Minibinder variants against ribosomal protein bL9

The binder covers a mixed surface of helix, strand and loop on large ribosomal subunit protein bL9 from Pseudomonadota. This patch lies in the N-terminal part of the target, where hydrophobic side chains sit among charged and polar ones.

Target sequence: MEVILLEKVRNLGNLGDKVNVKPGYGRNYLIPESKAVFATPENIKLFEEKRAELEKKAQQSLAAAEQRAAKLNDTAVVISAQASDEGKLYGSIGPNEVKDALAAKSVEVSKREIVMPEGPIHSVGQYEIEIHVHSDVIAKVQVEITPAK

Starting minibinder, 71 residues: SEPKLELIFPIMLNAAESGPPDAREENRRYLRNGRREGAMFRYFRIFMRLRRERPGGSPEELRREFVRLAQ

Here is the predicted structure of the unmutated complex.
Amino acid sequence: MEVILLEKVRNLGNLGDKVNVKPGYGRNYLIPESKAVFATPENIKLFEEKRAELEKKAQQSLAAAEQRAAKLNDTAVVISAQASDEGKLYGSIGPNEVKDALAAKSVEVSKREIVMPEGPIHSVGQYEIEIHVHSDVIAKVQVEITPAK
Amino acid sequence: SEPKLELIFPIMLNAAESGPPDAREENRRYLRNGRREGAMFRYFRIFMRLRRERPGGSPEELRREFVRLAQ
């Protein structure tokens, strides 16, 4: 029997693939478990129409993320923190502090989007902080840590 | 919203609205192959409940409620 997959099925195919399977496998597993539907002409047409819509939405989401990343890549923030004479911070600067500094410049990011590959910052200096805006889009924000008086 | 559910809803809507014998037979296949614990049977029951409770509902309203209830 011929079915259209509704999800990736190991050793069979990916979402949207039209595949031929043994009738028992289709009727007793794939279809009841919502892993596939019958490959009728109507279902094939509906699937292709919906697939195009989902691809368009994915492209729109990517484009929006790229626009947001472009703004973030042009963004720089300064954070003042207590430090020793040698520039060691008494505390550390983590995602919460970066989020707050960006919010002060009217740039909204979530804590989850802020990735610090080497962990929190412990010294004054200039740093590049990654903002993971989308699974395929990473922006970089310039962060300068200065000593407070 | 779940991408799978966005695909399942229009398939069920077309099967219910087309009215040809093939559409009615396809609905019976969902009932026979949808074991009471199967995901497809659960989705079919939700769809049929929405159709019964919202007979004047637009396809888009039914879709939103179907996706919400099926998650």
């Amino acid at each position: 029997m011929e079915v259209i997959l509704l999800e990736k099925v190991r050793n069979l195919g990916n979402l949207g693939d039209k595949v031929n399977v043994k009738p028992g496998y289709g009727r007793n597993y794939l279809i009841p478990e919502s892993k596939a539907v019958f490959a009728t002409p109507e279902n094939i047409k509906l699937f292709e129409e919906k697939r195009a819509e989902l691809e368009k939405k994915a492209q729109q989401s990517l484009a929006a993320a790229e626009q947001r990343a472009a703004k973030l890549n042009d963004t720089a923030v300064v954070i003042s923190a207590q430090a020793s004479d040698e520039g060691k911070l008494y505390g550390s600067i983590g995602p919460n502090e970066v989020k707050d500094a960006l919010a002060a410049k009217s740039v909204e990011v979530s804590k989850r989007e802020i990735v610090m590959p080497e962990g929190p910052i412990h010294s004054v200096g200039q740093y590049e902080i990654e903002i993971h805006v989308h699974s395929d889009v990473i922006a970089k924000v310039q962060v300068e840590i200065t000593p407070a008086k | 919203s779940e991408p799978k559910l966005e695909l399942i809803f229009p398939i069920m809507l077309n099967a219910a609205e087309s009215g040809p014998p093939d559409a009615r037979e396809e609905n019976r296949r969902y009932l026979r192959n949808g074991r009471r614990e199967g995901a497809m049977f659960r989705y079919f029951r939700i769809f049929m409940r929405l159709r019964r409770e919202r007979p004047g509902g637009s396809p888009e309203e039914l879709r939103r409620e179907f996706v919400r209830l099926a998650q």

Every structure and effect described here comes from computational prediction, and none has been confirmed by experiment. Each variant makes one binder substitution in the running best, which is initially the starting design. That design has no reliable placement on the target, so its contacts cannot be assigned.

Leu13 to Phe, in helix 1, is computed to leave binding essentially unaltered. The side chain stays hydrophobic but becomes larger and aromatic. The complex is uncertain with either residue, and leucine stays.

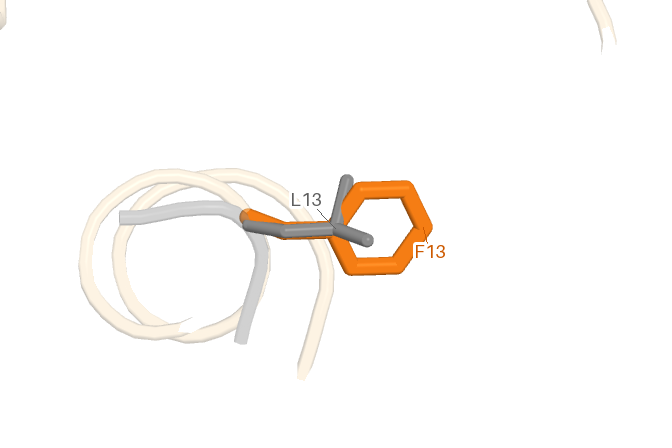
Binder Leu13 to Phe, with the old side chain gray and the new one orange; target residues, blue in these close-ups, are too distant to appear here. Throughout, dashed lines are the polar contacts of just the one model drawn; the discussion ignores those that don't recur across predictions.

Asn14 to Leu, also in helix 1, appears to have little effect on predicted binding. Trading a polar amide for a hydrocarbon of similar size does not settle the binder's placement, and the substitution is not kept.

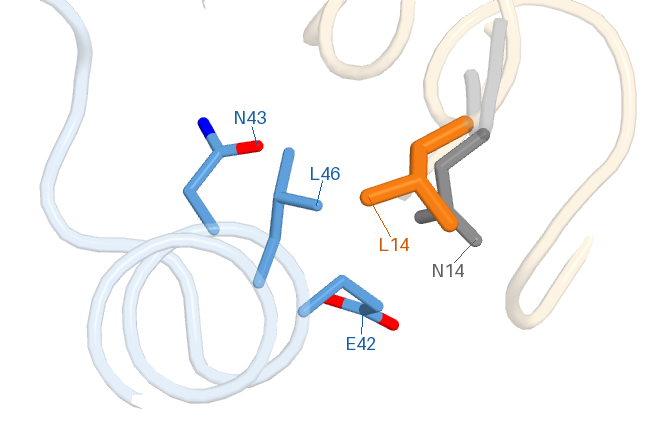
Binder Asn14 to Leu, with target Glu42, Asn43 and Leu46.

All told, the Lys4 to Asn variant is predicted to bind more weakly. Helix 1 loses a long, positively charged side chain, although neither model is dependable enough to identify a lost partner.

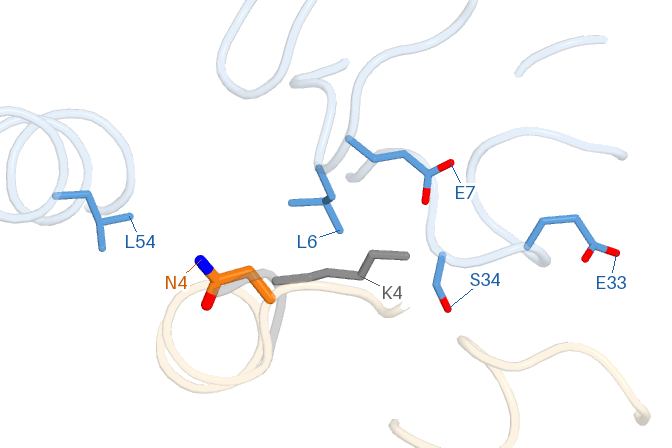
Binder Lys4 to Asn, with target Leu6, Glu7, Glu33 and Ser34.

For Lys4 to Glu, the prediction is reduced affinity. The binding geometry remains unresolved, but since removing and reversing the charge both hurt, lysine's charge or reach probably matters.

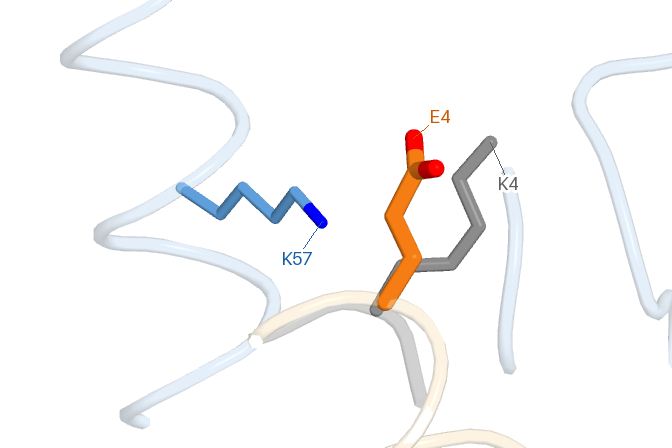
Binder Lys4 to Glu, with the old binder overlaid on the new pose and target Lys57 shown.

The Ile8 to Lys variant is dropped, as it is expected to bind worse. It puts a charge in place of a hydrophobic group on helix 1, which may spoil nonpolar packing, though there are no trustworthy contacts to compare.

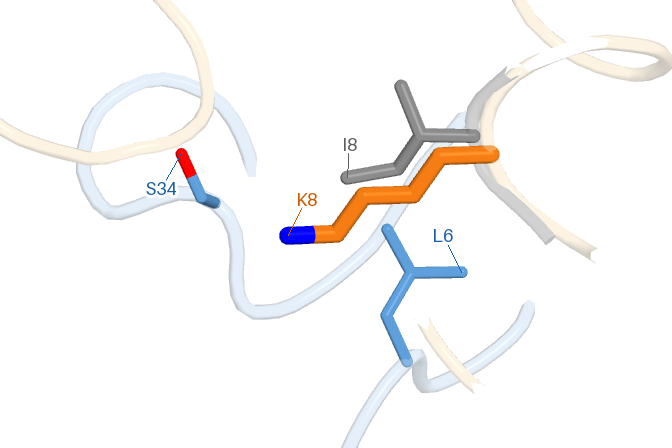
Binder Ile8 to Lys, with target Leu6 and Ser34.

In silico, the Ala39 to Tyr variant's affinity declines relative to the running best. A bulky ring may be hard to accommodate at this helix 3 position, but the placement is too uncertain to show that.

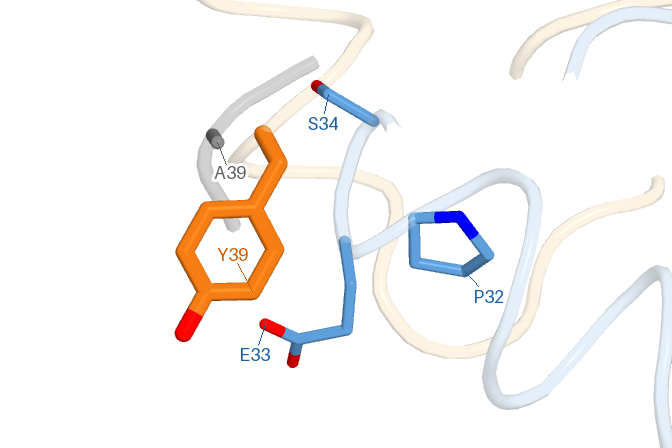
Binder Ala39 to Tyr, with target Pro32, Glu33 and Ser34.

Tyr43 to Val, further along helix 3, gives weaker computed binding. Valine has less reach and is less suited to a helix. Either could contribute, as neither complex is well defined.

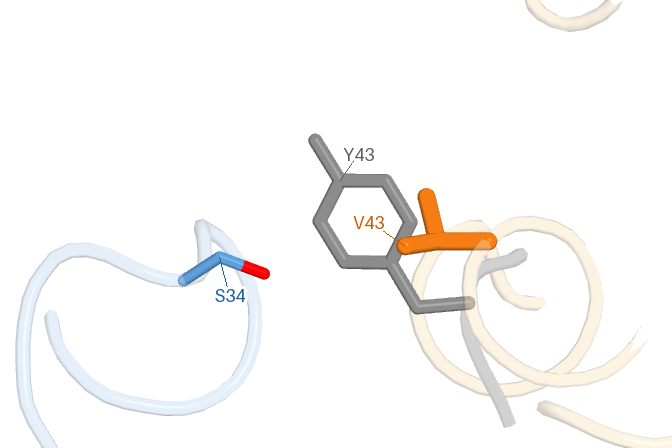
Binder Tyr43 to Val, with target Ser34.

Arg35 to Tyr appears to leave modelled binding about the same. The loop between helices 2 and 3 tolerates an aromatic ring in place of a charge, but the binder still finds no clear seat, and arginine stays.

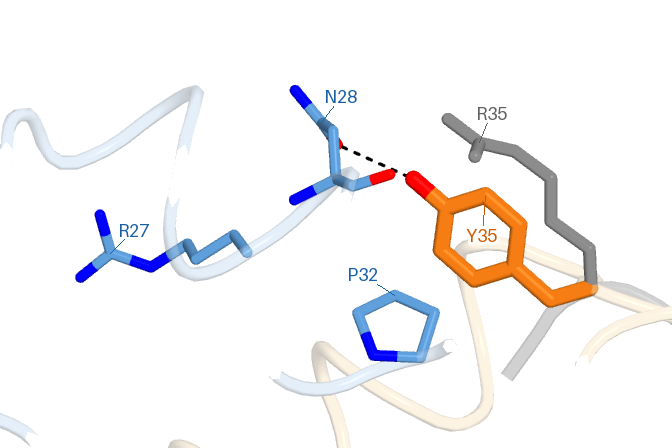
Binder Arg35 to Tyr, with target Arg27, Asn28 and Pro32.

Overall, the Ile11 to Gln variant is expected to bind more weakly. Contacts cannot be assigned, but binder positions 8 and 11 lie about a turn apart, and their dislike of polar replacements suggests a useful hydrophobic face on helix 1.

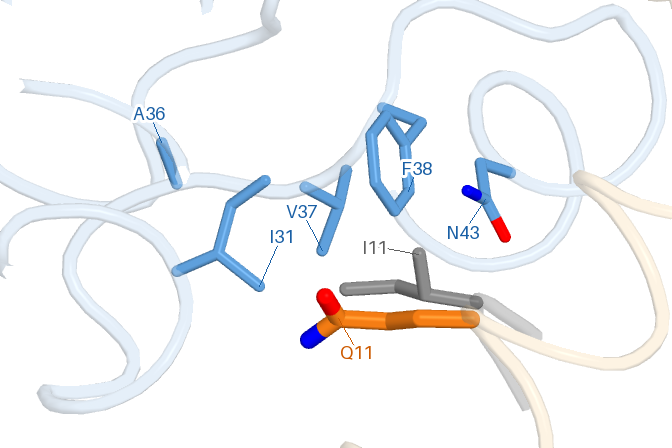
Binder Ile11 to Gln, with the old binder overlaid on the new pose and target Ile31, Val37, Phe38 and Asn43 shown.

Arg35 to Gly is predicted to be affinity-reducing, again without a settled complex. Because tyrosine is tolerated here, charge loss alone is an unlikely cause. Glycine may instead make the loop too flexible.

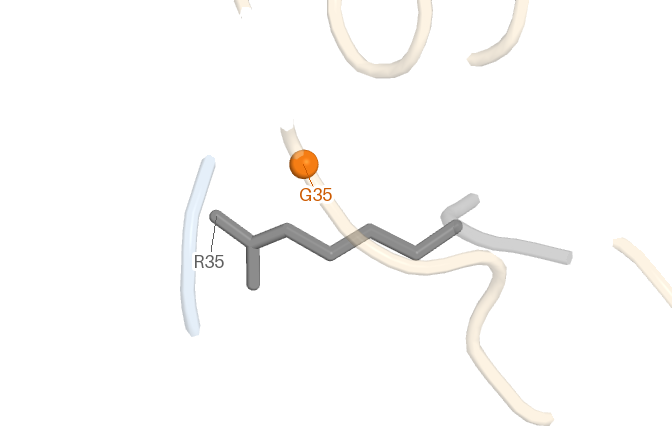
Binder Arg35 to Gly, with the old binder overlaid on the new pose and no target residue near enough to show.

The Pro20 to Thr variant is a keeper, with better predicted binding, and becomes the running best. The binder now has a credible placement, yet Thr20, in the loop after helix 1, makes no consistent target contact. Contacts therefore do not explain the gain, which might come from releasing proline's backbone constraint.

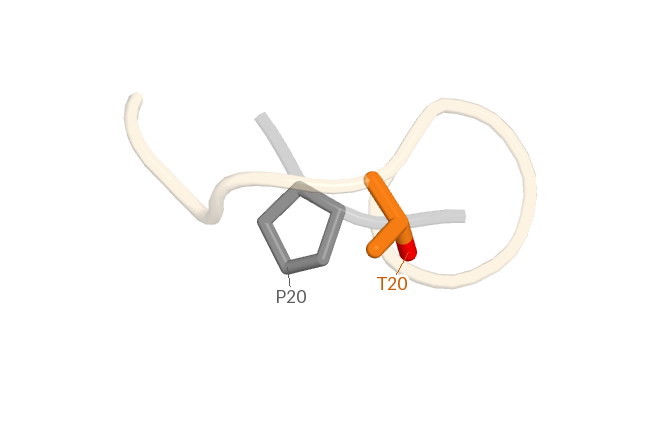
Binder Pro20 to Thr, with no target residue near enough to show.

With Gly38 to Leu, computed affinity falls below the running best. This loop glycine only grazes target Pro32 and Glu33, and with leucine the placement becomes uncertain again. The turn into helix 3 may need glycine's small size or its unusual backbone angles.

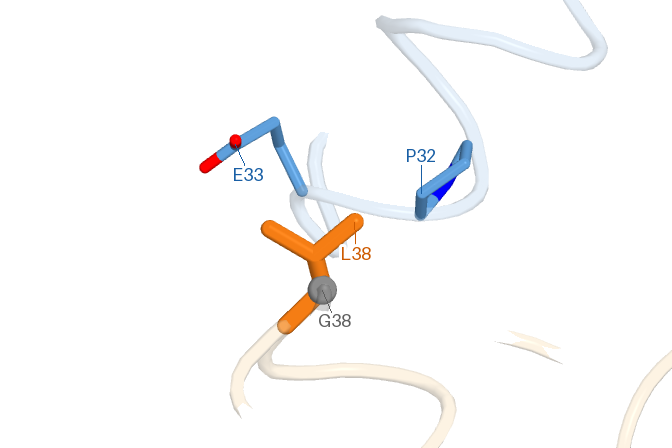
Binder Gly38 to Leu, with target Pro32 and Glu33.

Ala39 to Pro is computed to bind more tightly and is carried forward with Thr20. Alanine makes a backbone hydrogen bond to the backbone of target Pro32. Proline cannot donate that bond and instead rests against target Glu33 and Ser34. Its compact ring may fit this loop and steady the start of helix 3 in a way that tyrosine, tried in the starting design, cannot.

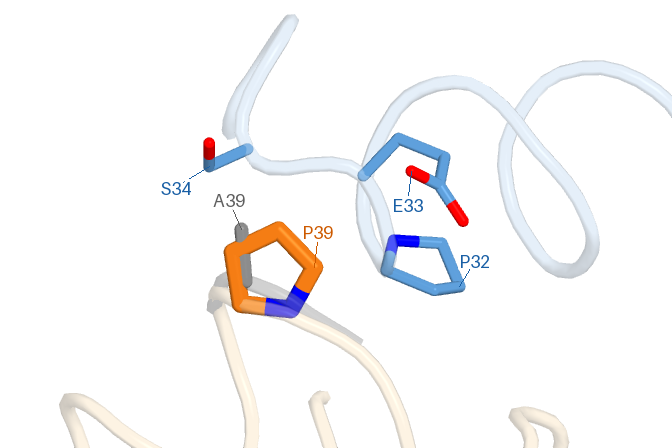
Binder Ala39 to Pro, with target Pro32, Glu33 and Ser34.

Tyr30 to Gln, in helix 2, appears to make little difference to predicted binding and is not kept. Tyrosine lies against target Ile31 and Phe38 and hydrogen-bonds to target Asn43, whereas glutamine retains only the Phe38 contact. Shifts elsewhere may balance this: binder Lys4 and Ile11 lose some packing, binder Leu7 and Asn33 gain some, and binder Arg29 no longer sits close to the like-charged target Arg27.

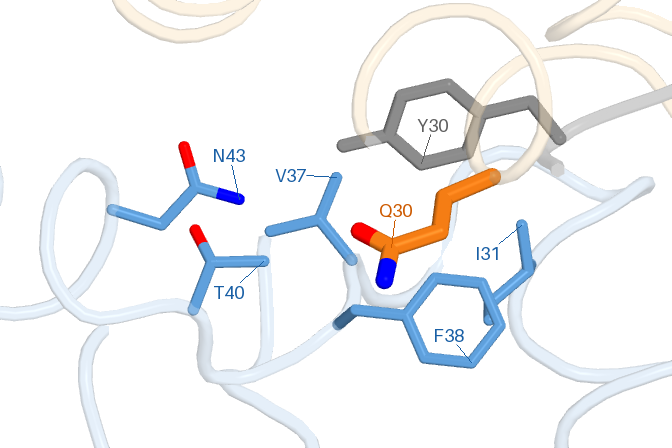
Binder Tyr30 to Gln, with target Ile31, Phe38 and Asn43.

All told, the Glu26 to Leu variant is modelled as binding no differently, so glutamate stays. This helix 2 residue only brushes target Phe38 and Thr40, and leucine finds no lasting contact, so there seems to be little lost or gained.

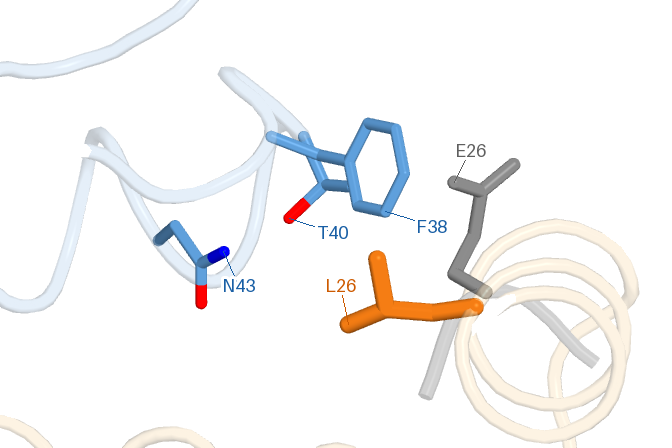
Binder Glu26 to Leu, with target Phe38, Thr40 and Asn43.

Arg29 to Tyr, in helix 2, is predicted to be strongly affinity-enhancing and joins Thr20 and Pro39 in the running best. Arginine touches target Phe38 but holds its positive charge near target Arg27. Tyrosine nestles against target Arg27, Ile31 and Phe38 and hydrogen-bonds to the Arg27 backbone. The large gain plausibly combines relief of repulsion with a better fit to this partly hydrophobic patch. Binder Ser18 and Thr20 also come into contact with target Glu42, with Thr20 forming a hydrogen bond.

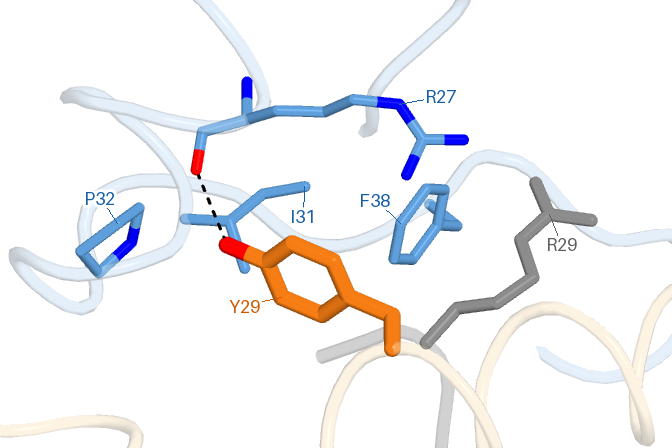
Binder Arg29 to Tyr, with target Arg27, Ile31, Pro32 and Phe38.

The Glu25 to Phe variant is set aside, with worse predicted binding. Glutamate on helix 2 forms a salt bridge with target Arg27, while phenylalanine has no stable partner. Binder Ser18 and Thr20 also lose hold of target Glu42. A new salt bridge from binder Glu6 to target Lys50 and packing of binder Tyr30 against target Ile31 apparently do not compensate.

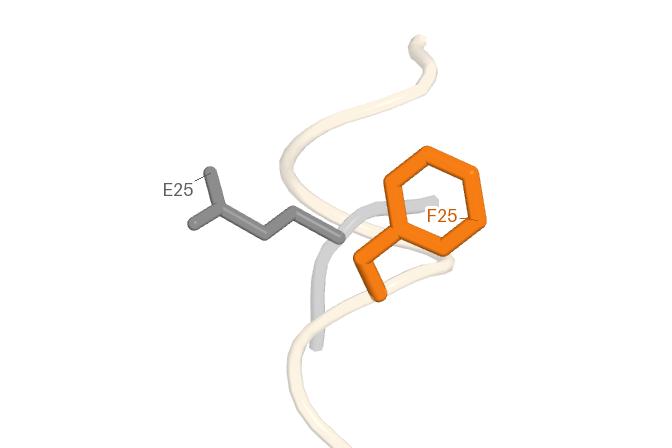
Binder Glu25 to Phe, with the old binder overlaid on the new pose and no target residue near enough to show.

In silico, the Leu7 to Val variant's affinity is on par with the running best, and leucine stays. Both side chains reach target Phe47 and Lys50 from helix 1, which probably explains the tolerance. Elsewhere, binder Pro3 and Asn14 gain contacts while binder Pro10, Ser18 and Asp22 lose some.

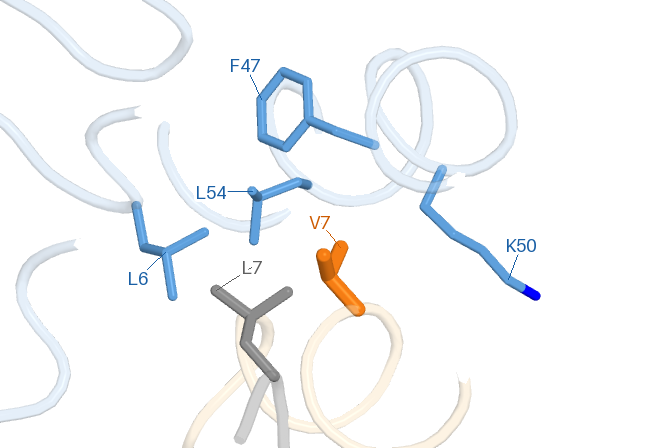
Binder Leu7 to Val, with target Leu6, Phe47, Lys50 and Leu54.

The best design overall carries Pro20 to Thr, Arg29 to Tyr and Ala39 to Pro. It has a confidently modelled interface and is predicted to bind far better than the start.

Final sequence: SEPKLELIFPIMLNAAESGTPDAREENRYYLRNGRREGPMFRYFRIFMRLRRERPGGSPEELRREFVRLAQ

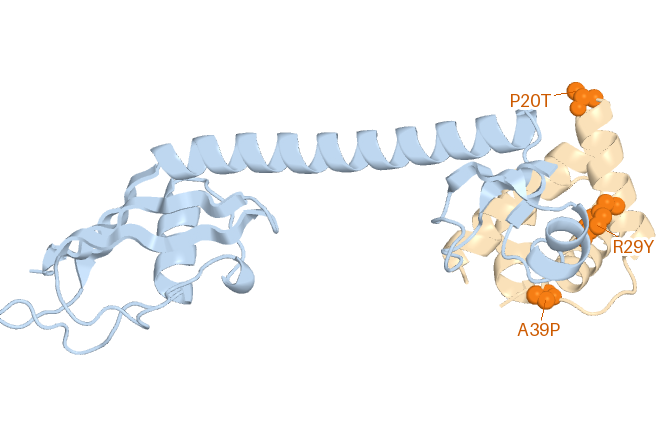
The final complex, with the target pale blue, the binder pale orange and the side chains that differ from the start as orange spheres.

Against this target, the predictions favor a hydrophobic face on binder helix 1. In the final model, Leu7 meets target Phe47 and Lys50, Ile8 meets target Leu6, and Ile11 meets target Val37, Asn43 and Leu46. Beside them, binder position 4 prefers lysine, which forms a salt bridge with target Glu7 and hydrogen bonds with target Ser34.

On helix 2, they favor tyrosine at position 29, against target Arg27, Ile31 and Phe38, and an acidic residue at position 25 to pair with target Arg27. Threonine suits binder loop position 20, within hydrogen-bonding reach of target Glu42. Binder Gly38 and Pro39 are favored at the entry to helix 3, which lies along the target loop from Ile31 to Ser34, with binder Met40 making a backbone hydrogen bond to target Pro32.

In the binder, the predictions argue against a positive charge at position 29, loss of the charges at 4 and 25, polar replacements at 8 and 11, bulky residues at 38 and 39, glycine at 35 and valine at 43.